The starting design is a nanobody set against a DUF7662 domain-containing protein from Pseudomonadota, on a site made of helices, a strand and a loop.

Target sequence: MREKNKMRKYAALHSHLSRRNGRPEMLTFEDIEQIIGKPLPESASKHRSFWANDNQDHHSHARAWMKAGYRVAYLDREQKVVRFERTR

Starting design: QVQLVESGGGLVQSGDSLRLSCTASGRISSFHTLGWYRQAPGKRRELVADISGRGFTDYADSVKGRFTISRDNTKDTVYLQMNSLKPEDTAVYYCNAYSLRGGKDYWGKGTQVTVSS

Folding the sequences together gives this model.
């Protein structure tokens, strides 16, 4: 089975960022949970590597924002805020 | 379901100002982004301006410095102040509200703005 089934958890994040059409976007972790309709895993809060711009197949969350043409440009795990910016 | 009702459109001359209003049937504070789009005949709908719940604004290059988006959460209303209007601004202007939950867009019916030279 391909990781595309896990991509469905983050499909709404992809759609949200695609709607921004390359404009910068700042989201809290709670905002992202509202978008995807599910809680983020503990690793989102515990490991900055969760937010790495890594386009490997098993990183379905990163593939969602990267396929929308974005990268994580700023992360504040204490305030639980992520800034997405257009990939150059 | 949220209903969005635009008002304030009309026929004006080049150089005039107009203020568009969009009133929502629900609380606009529940939306991530509120915005104005426009569509001229034969063209695709394009973003004019949007404003986030945190107050961050973004504008199309063609309207920067002339248009200002604002919101009043107590009146559930978003505004577009359009100054120094040009014939190129002629379009139907649509109000948009975007909900994070489910990634849903809500659209008004639009209001016509016509700018004569």
């Amino acid at each position: 089975m391909r990781e595309k089934n896990k991509m469905r958890k983050y499909a709404a994040l992809h759609s949200h960022l695609s709607r921004r059409n390359g404009r910068p976007e700042m989201l809290t972790f709670e905002d992202i949970e509202q978008i995807i309709g599910k809680p983020l895993p503990e690793s989102a809060s515990k490991h900055r590597s969760f937010w790495a711009n890594d386009n490997q197949d098993h990183h379905s969350h990163a593939r969602a924002w990267m396929k929308a043409g974005y990268r994580v440009a700023y992360l504040d795990r204490e305030q639980k805020v992520v800034r997405f910016e257009r990939t150059r | 379901q949220v209903q969005l009702v635009e008002s304030g459109g009309g026929l004006v001359q080049s150089g005039d100002s107009l203020r568009l209003s969009c009133t929502a049937s629900g609380r606009i504070s529940s939306f991530h982004t509120l915005g104005w789009y426009r569509q001229a005949p034969g063209k695709r709908r394009e973003l004019v301006a949007d404003i986030s719940g945190r107050g961050f604004t973004d504008y199309a290059d063609s309207v920067k410095g002339r248009f200002t988006i604002s919101r009043d959460n107590t009146k559930d209303t978003v505004y577009l102040q359009m100054n120094s209007l040009k014939p190129e601004d002629t379009a139907v202007y649509y109000c948009n509200a975007y909900s994070l939950r489910g990634g849903k867009d809500y659209w008004g019916k639009g209001t016509q703005v016509t700018v004569s030279s």

Residues are numbered sequentially along each chain, not by an antibody scheme. In the binder's CDR1, H32 hydrogen-bonds to target E25. CDR2 supplies salt bridges, from D50 to target R20 and R23, from D58 to target R23, and from R54 to target D31, while framework L47 rests against target R23. In CDR3, N96 hydrogen-bonds to target R19, D105 pairs with that same arginine, Y98 lies against target H16 and R19, and L100 covers target D31 and I35.

All structures and outcomes here are computed rather than measured, with each effect judged by comparing how predicted interfaces score. Each design mutates the best binder so far, called the working design.

## Design 1: positions 32 and 50

Changing H to S at position 32 and D to Y at position 50 makes the modelled interaction much weaker. The binder cannot be placed reliably, so its new contacts are unknown. Plausibly, serine is too short to reach target E25, and tyrosine lacks the charge that held target R20 and R23.

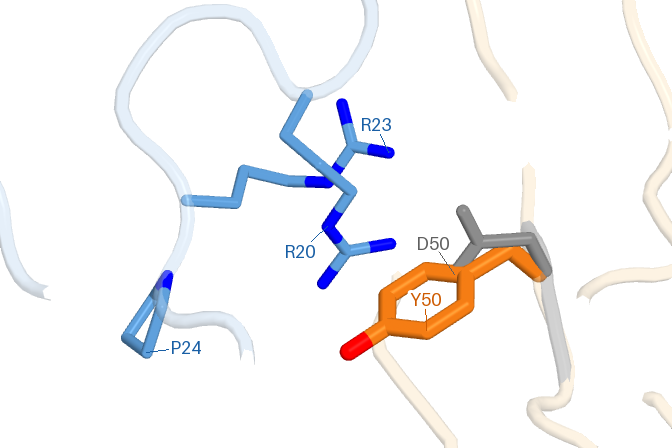
D to Y at position 50, laid onto the earlier pose near target R20 and R23, with the old side chain gray, the new one orange and target residues blue. These views use one predicted model apiece and draw its polar contacts as dashes; the description keeps to bonds found in a majority of the models.

## Design 2: positions 32 and 33

H to D at position 32 with T to D at position 33 is predicted to destabilize the complex severely. No trustworthy pose emerges. Binder T33 had no steady contact, but H32 bonded to target E25, which may repel the added acids.

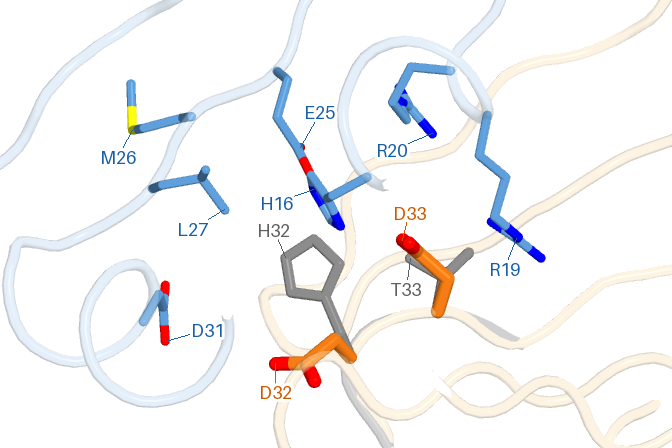
Aspartates at positions 32 and 33, laid onto the earlier pose near target R19, R20 and E25.

## Design 3: positions 50 and 52

D to E at position 50 and S to V at position 52 are predicted to boost binding greatly. The longer acid keeps the salt bridges to target R20 and R23, and valine rests against target E25, where serine made no steady contact. Binder H32 gains packing with target E25 and L27, and binder F56 with target P24, although binder D58 loses its salt bridge and Y98 its hydrogen bond. Closer packing with position 50 still acidic may explain the gain. Both mutations enter the working design.

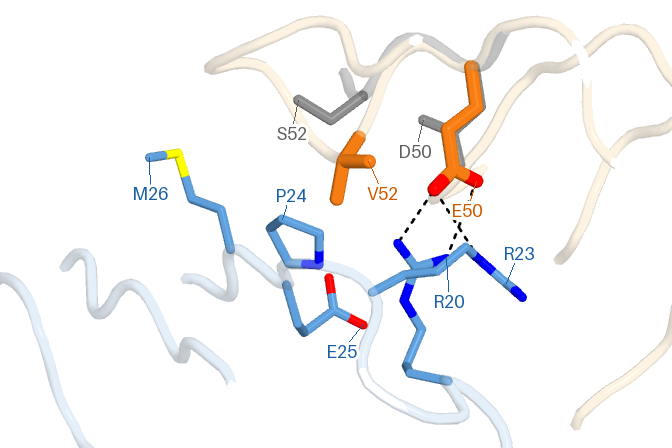
D to E at position 50 and S to V at position 52 near target R20, R23 and E25, with the old binder laid onto the new pose.

## Design 4: positions 32 and 58

With H to R at position 32 and D to W at position 58, the design is far inferior by the score. Position 32 leaves target E25 for D31, and position 58 leaves target P24 for M26 and R83. The pose shifts, and binder E50 trades target R20 and R23 for R83, probably a poor exchange.

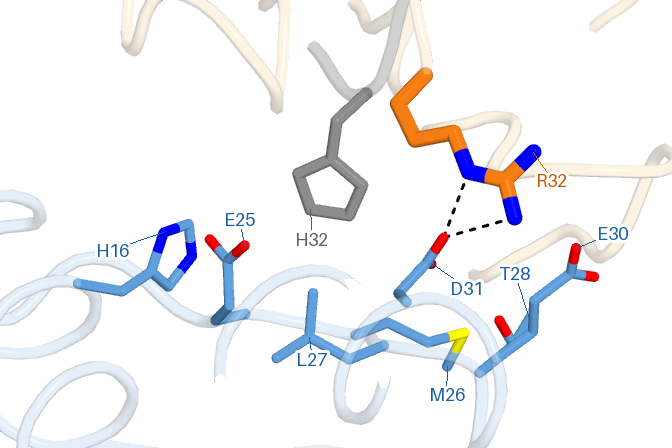
H to R at position 32, with target E25, L27 and D31.

## Design 5: positions 52, 56, 100 and 105

This design combines V to G at position 52, F to P at position 56, L to W at position 100 and D to Q at position 105, and is predicted to be very harmful. There is no dependable pose to inspect. The mutations put at risk CDR2's packing around target P24 to M26, leucine's fit against target I35 and the salt bridge to target R19.

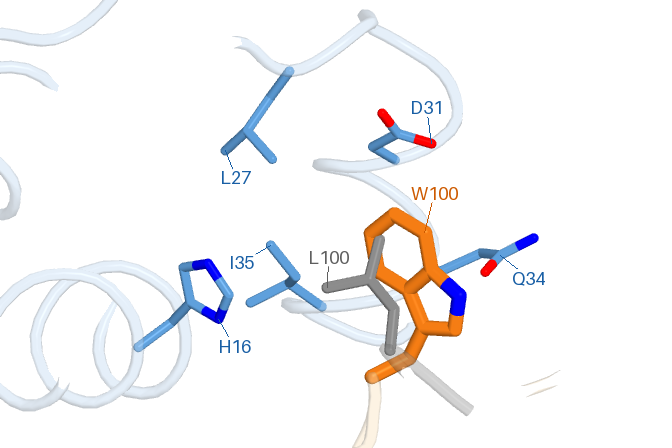
L to W at position 100, with target D31, Q34 and I35.

## Design 6: positions 32, 50, 52 and 100

After H to R at position 32, E to D at position 50, V to P at position 52 and L to I at position 100, the modelled interaction gets weaker. Arginine pairs with target E25 and D31, and isoleucine keeps leucine's partners. However, the shorter acid holds target R23 without R20, and proline gives up valine's contact with target E25. Those losses may outweigh the new bonds.

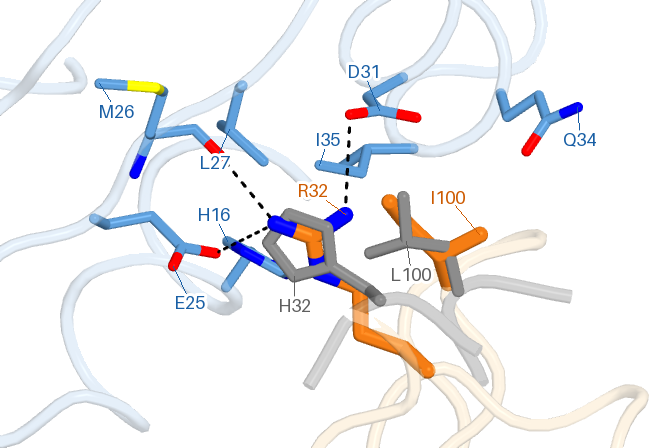
H to R at position 32 and L to I at position 100, with target E25, D31 and I35.

## Design 7: positions 50, 56, 98 and 105

E to D at position 50, F to L at position 56, Y to H at position 98 and D to K at position 105 are predicted to diminish binding sharply. The binder's placement becomes uncertain. Smaller side chains replace aromatic rings that lay on the target, and lysine may be repelled by target R19, the aspartate's former partner.

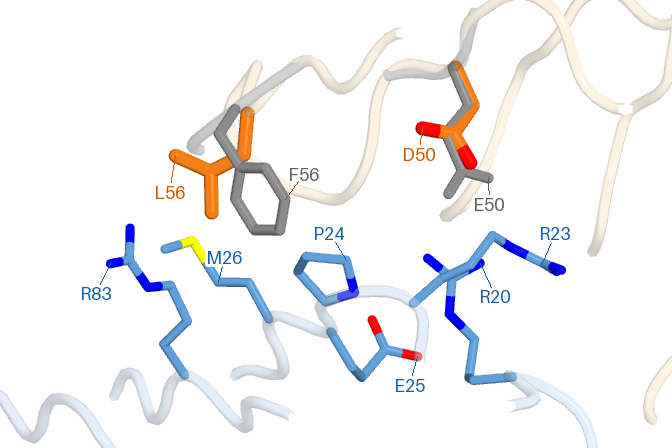
F to L at position 56 and E to D at position 50, laid onto the earlier pose near target R20, R23 and M26.

## Design 8: position 33

T to D at position 33 alone is predicted to be very harmful. Threonine only grazed target R20, whereas aspartate forms salt bridges with target R19 and R20. But it also sits near the negative target E25, and binder D58 and L100 lose some packing. In this setting, repulsion may cost more than the bridges return.

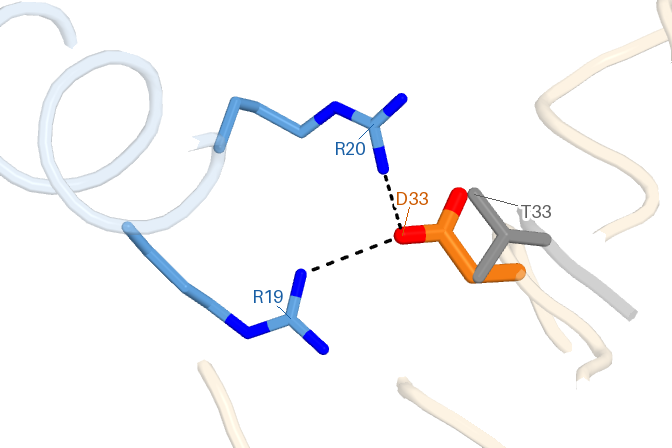
T to D at position 33, with target R19 and R20.

## Design 9: positions 98 and 105

Y to W at position 98 with D to S at position 105 is predicted to be harmless, scoring about the same. Tryptophan stays against target H16, but both positions let go of target R19. The contacts do not explain why this costs so little. Neither mutation is kept.

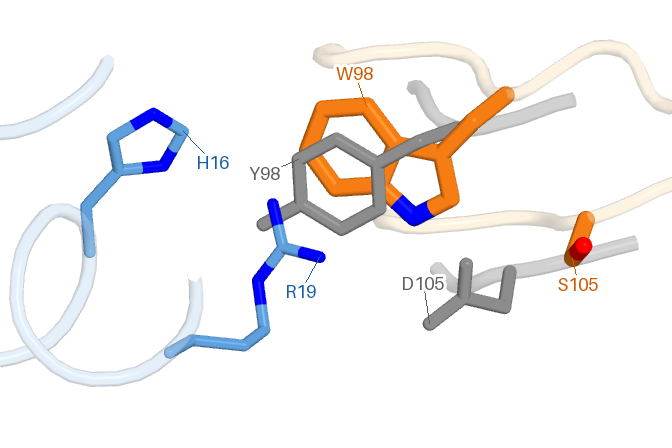
Y to W at position 98 and D to S at position 105, with target H16 and R19.

## Design 10: positions 32, 33, 58 and 99

H to R at position 32, T to D at position 33, D to W at position 58 and S to G at position 99 are together predicted to stabilize the complex. Aspartate again bridges target R19 and R20. Arginine, despite the nearby positive target R20, pairs with target E25 and hydrogen-bonds to target H16. Position 58 moves from target P24 to R23, while position 99 still has no steady contact.

All but the glycine appeared in designs 4 or 8, which fared badly. One reading is that binder R32 offsets the negative charge beside binder D33, though glycine's flexibility could also matter. All four join the working design.

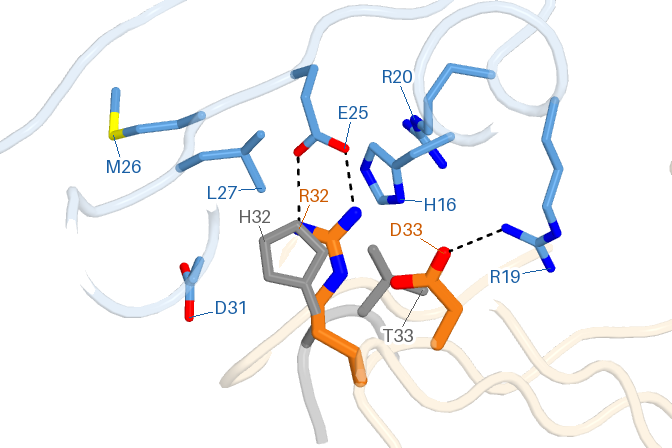
H to R at position 32 and T to D at position 33, with target H16, R19, R20 and E25.

## Design 11: positions 98 and 101

Y to H at position 98 and R to Q at position 101 leave the modelled interaction much weaker. Histidine engages target R19 but loses tyrosine's hold on target H16, and binder D33 parts from target R20. Position 101 only brushes target Q34 either way, so the smaller ring is the likelier cause.

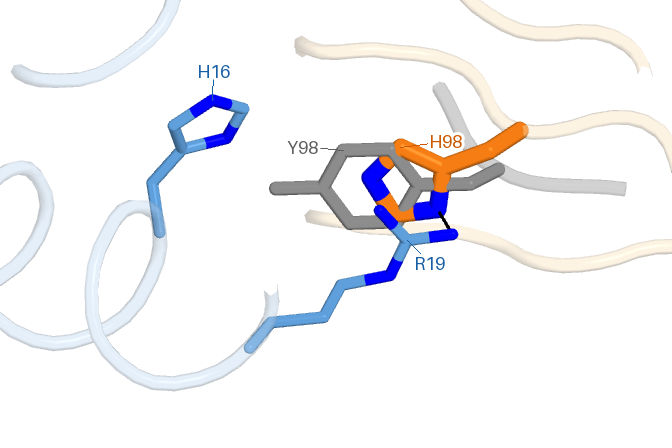
Y to H at position 98, with target H16 and R19.

## Design 12: positions 32 and 33

R to K at position 32 with D to N at position 33 is far inferior by the score. The binder adopts another pose, with lysine skimming target D31 and Q34 and asparagine bonding to the backbone of target M26. Although the substitutions look conservative, these positions lose their salt bridges to target R19, R20 and E25.

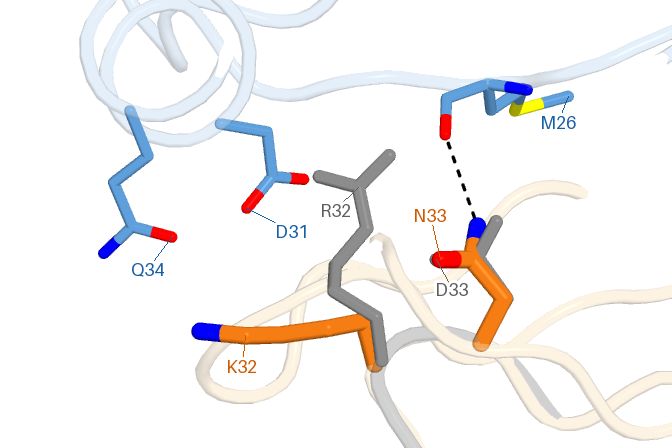
R to K at position 32 and D to N at position 33 near target M26, D31 and Q34, with the old binder laid onto the new pose.

## Design 13: positions 30, 33, 50 and 58

S to I at position 30, D to T at position 33, E to D at position 50 and W to H at position 58 are predicted to destabilize the complex greatly. The binder sits differently: positions 50 and 58 turn to target R83, and positions 30 and 33 make no steady contact. Their lost grip on target R19, R20 and R23 probably explains the drop.

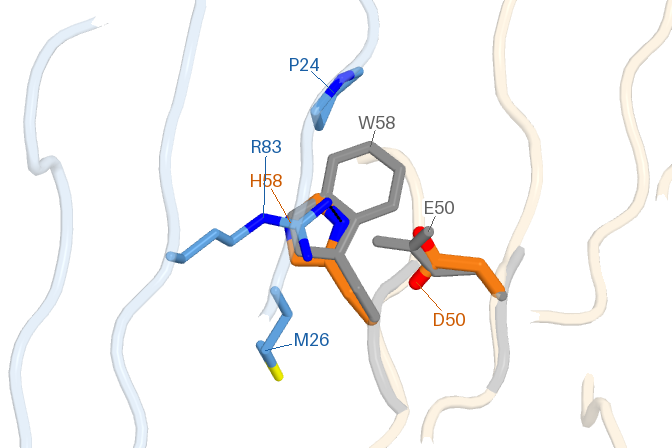
W to H at position 58 and E to D at position 50 near target P24, M26 and R83, with the old binder laid onto the new pose.

## Design 14: position 103

With G to L at position 103, the modelled interaction gets stronger. Glycine had no steady contact, whereas leucine settles against target A12, S15 and I35. Covering this largely nonpolar helical surface likely outweighs binder D105's lost packing against target R19. The leucine is carried forward.

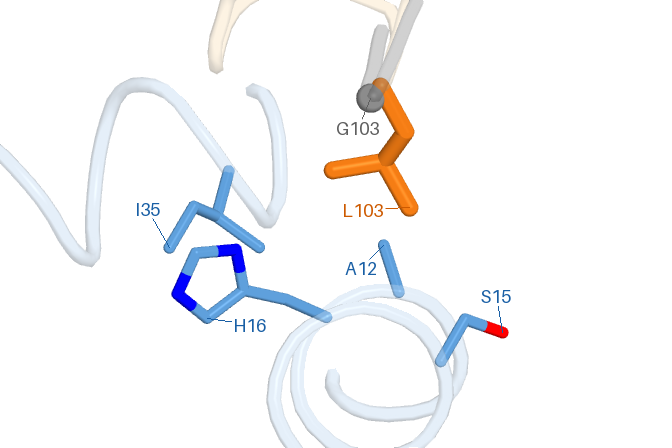
G to L at position 103, with target A12, S15 and I35.

## Design 15: positions 98 and 101

Y to L at position 98 and R to V at position 101 are predicted to diminish binding steeply. No reliable pose is found. Binder R101 hardly met target Q34, so suspicion falls on losing tyrosine's ring and hydrogen bond at target H16, though neither mutation is tested alone.

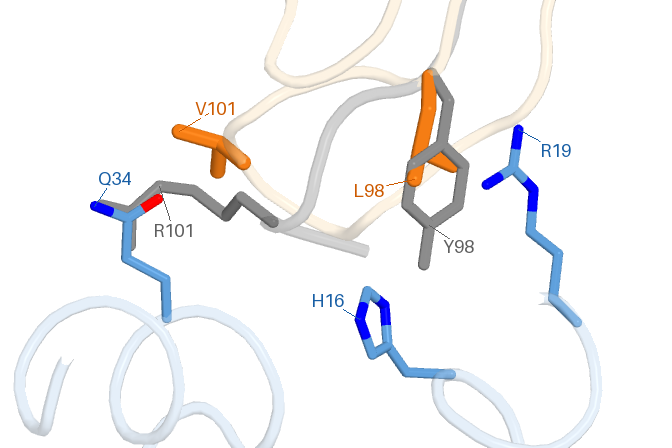
Y to L at position 98 and R to V at position 101, laid onto the earlier pose near target H16, R19 and Q34.

## Design 16: position 100

L to H at position 100 is predicted to be very harmful. Leucine lay against target D31 and I35, but the more polar histidine finds no steady partner. Binder L103 also loses target I35, and binder D33 loses target R20, suggesting that this leucine helps seat other residues.

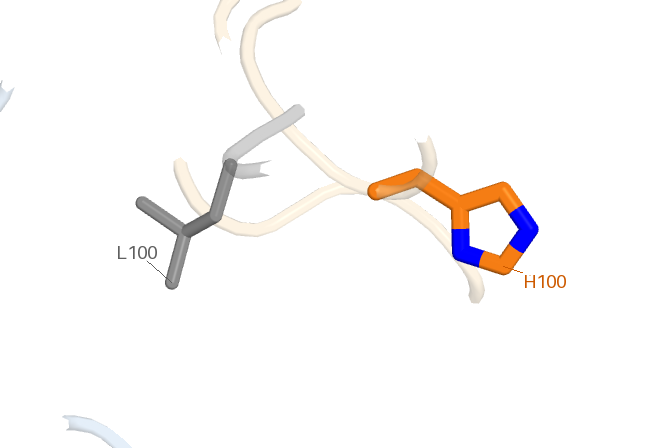
L to H at position 100, with the old binder laid onto the new pose and no target residue close enough to draw.

## Design 17: position 100

L to F at position 100 is inferior by the score. Phenylalanine keeps target D31 and I35 and adds target H16, L27 and Q34, yet binder L103 loses target I35. The larger ring may gain its contacts at that leucine's expense.

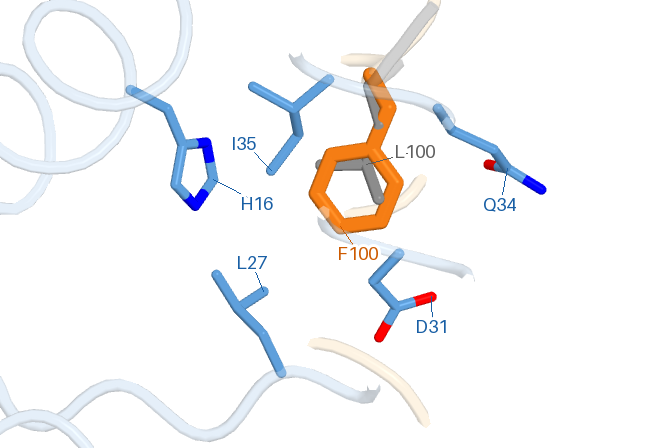
L to F at position 100, with target H16, L27, D31, Q34 and I35.

## What this target wants

Design 14 is the best overall, with predicted binding far stronger than at the start and a confidently modelled interface. Its new residues are R32, D33, E50, V52, W58, G99 and L103.

Final design: QVQLVESGGGLVQSGDSLRLSCTASGRISSFRDLGWYRQAPGKRRELVAEIVGRGFTWYADSVKGRFTISRDNTKDTVYLQMNSLKPEDTAVYYCNAYGLRGLKDYWGKGTQVTVSS

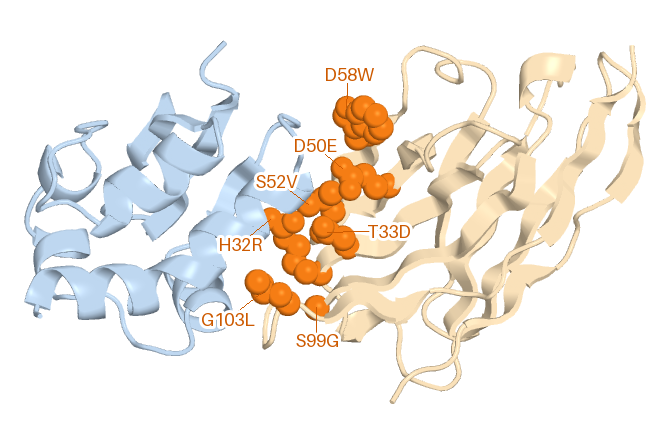
The final complex, with the target pale blue, the binder pale orange and side chains that differ from the start as orange spheres.

The predictions favor acids facing the target's arginines: binder D33 for target R19 and R20, and binder E50 for target R20 and R23. The acid at 33 is favored only in a combination that includes binder R32, which pairs with target E25. Binder L47 and W58 lie against target R23, and binder N96 and D105 engage target R19, although D105 appears dispensable alongside tryptophan at 98.

On the target's helices, the predictions favor a large aromatic at binder position 98 against target H16, and leucines at 100 and 103 sharing target I35. They disfavor histidine or phenylalanine at 100, uncompensated acids near target E25, and combinations that shrink the side chain at 98 or draw position 50 away from target R20 and R23.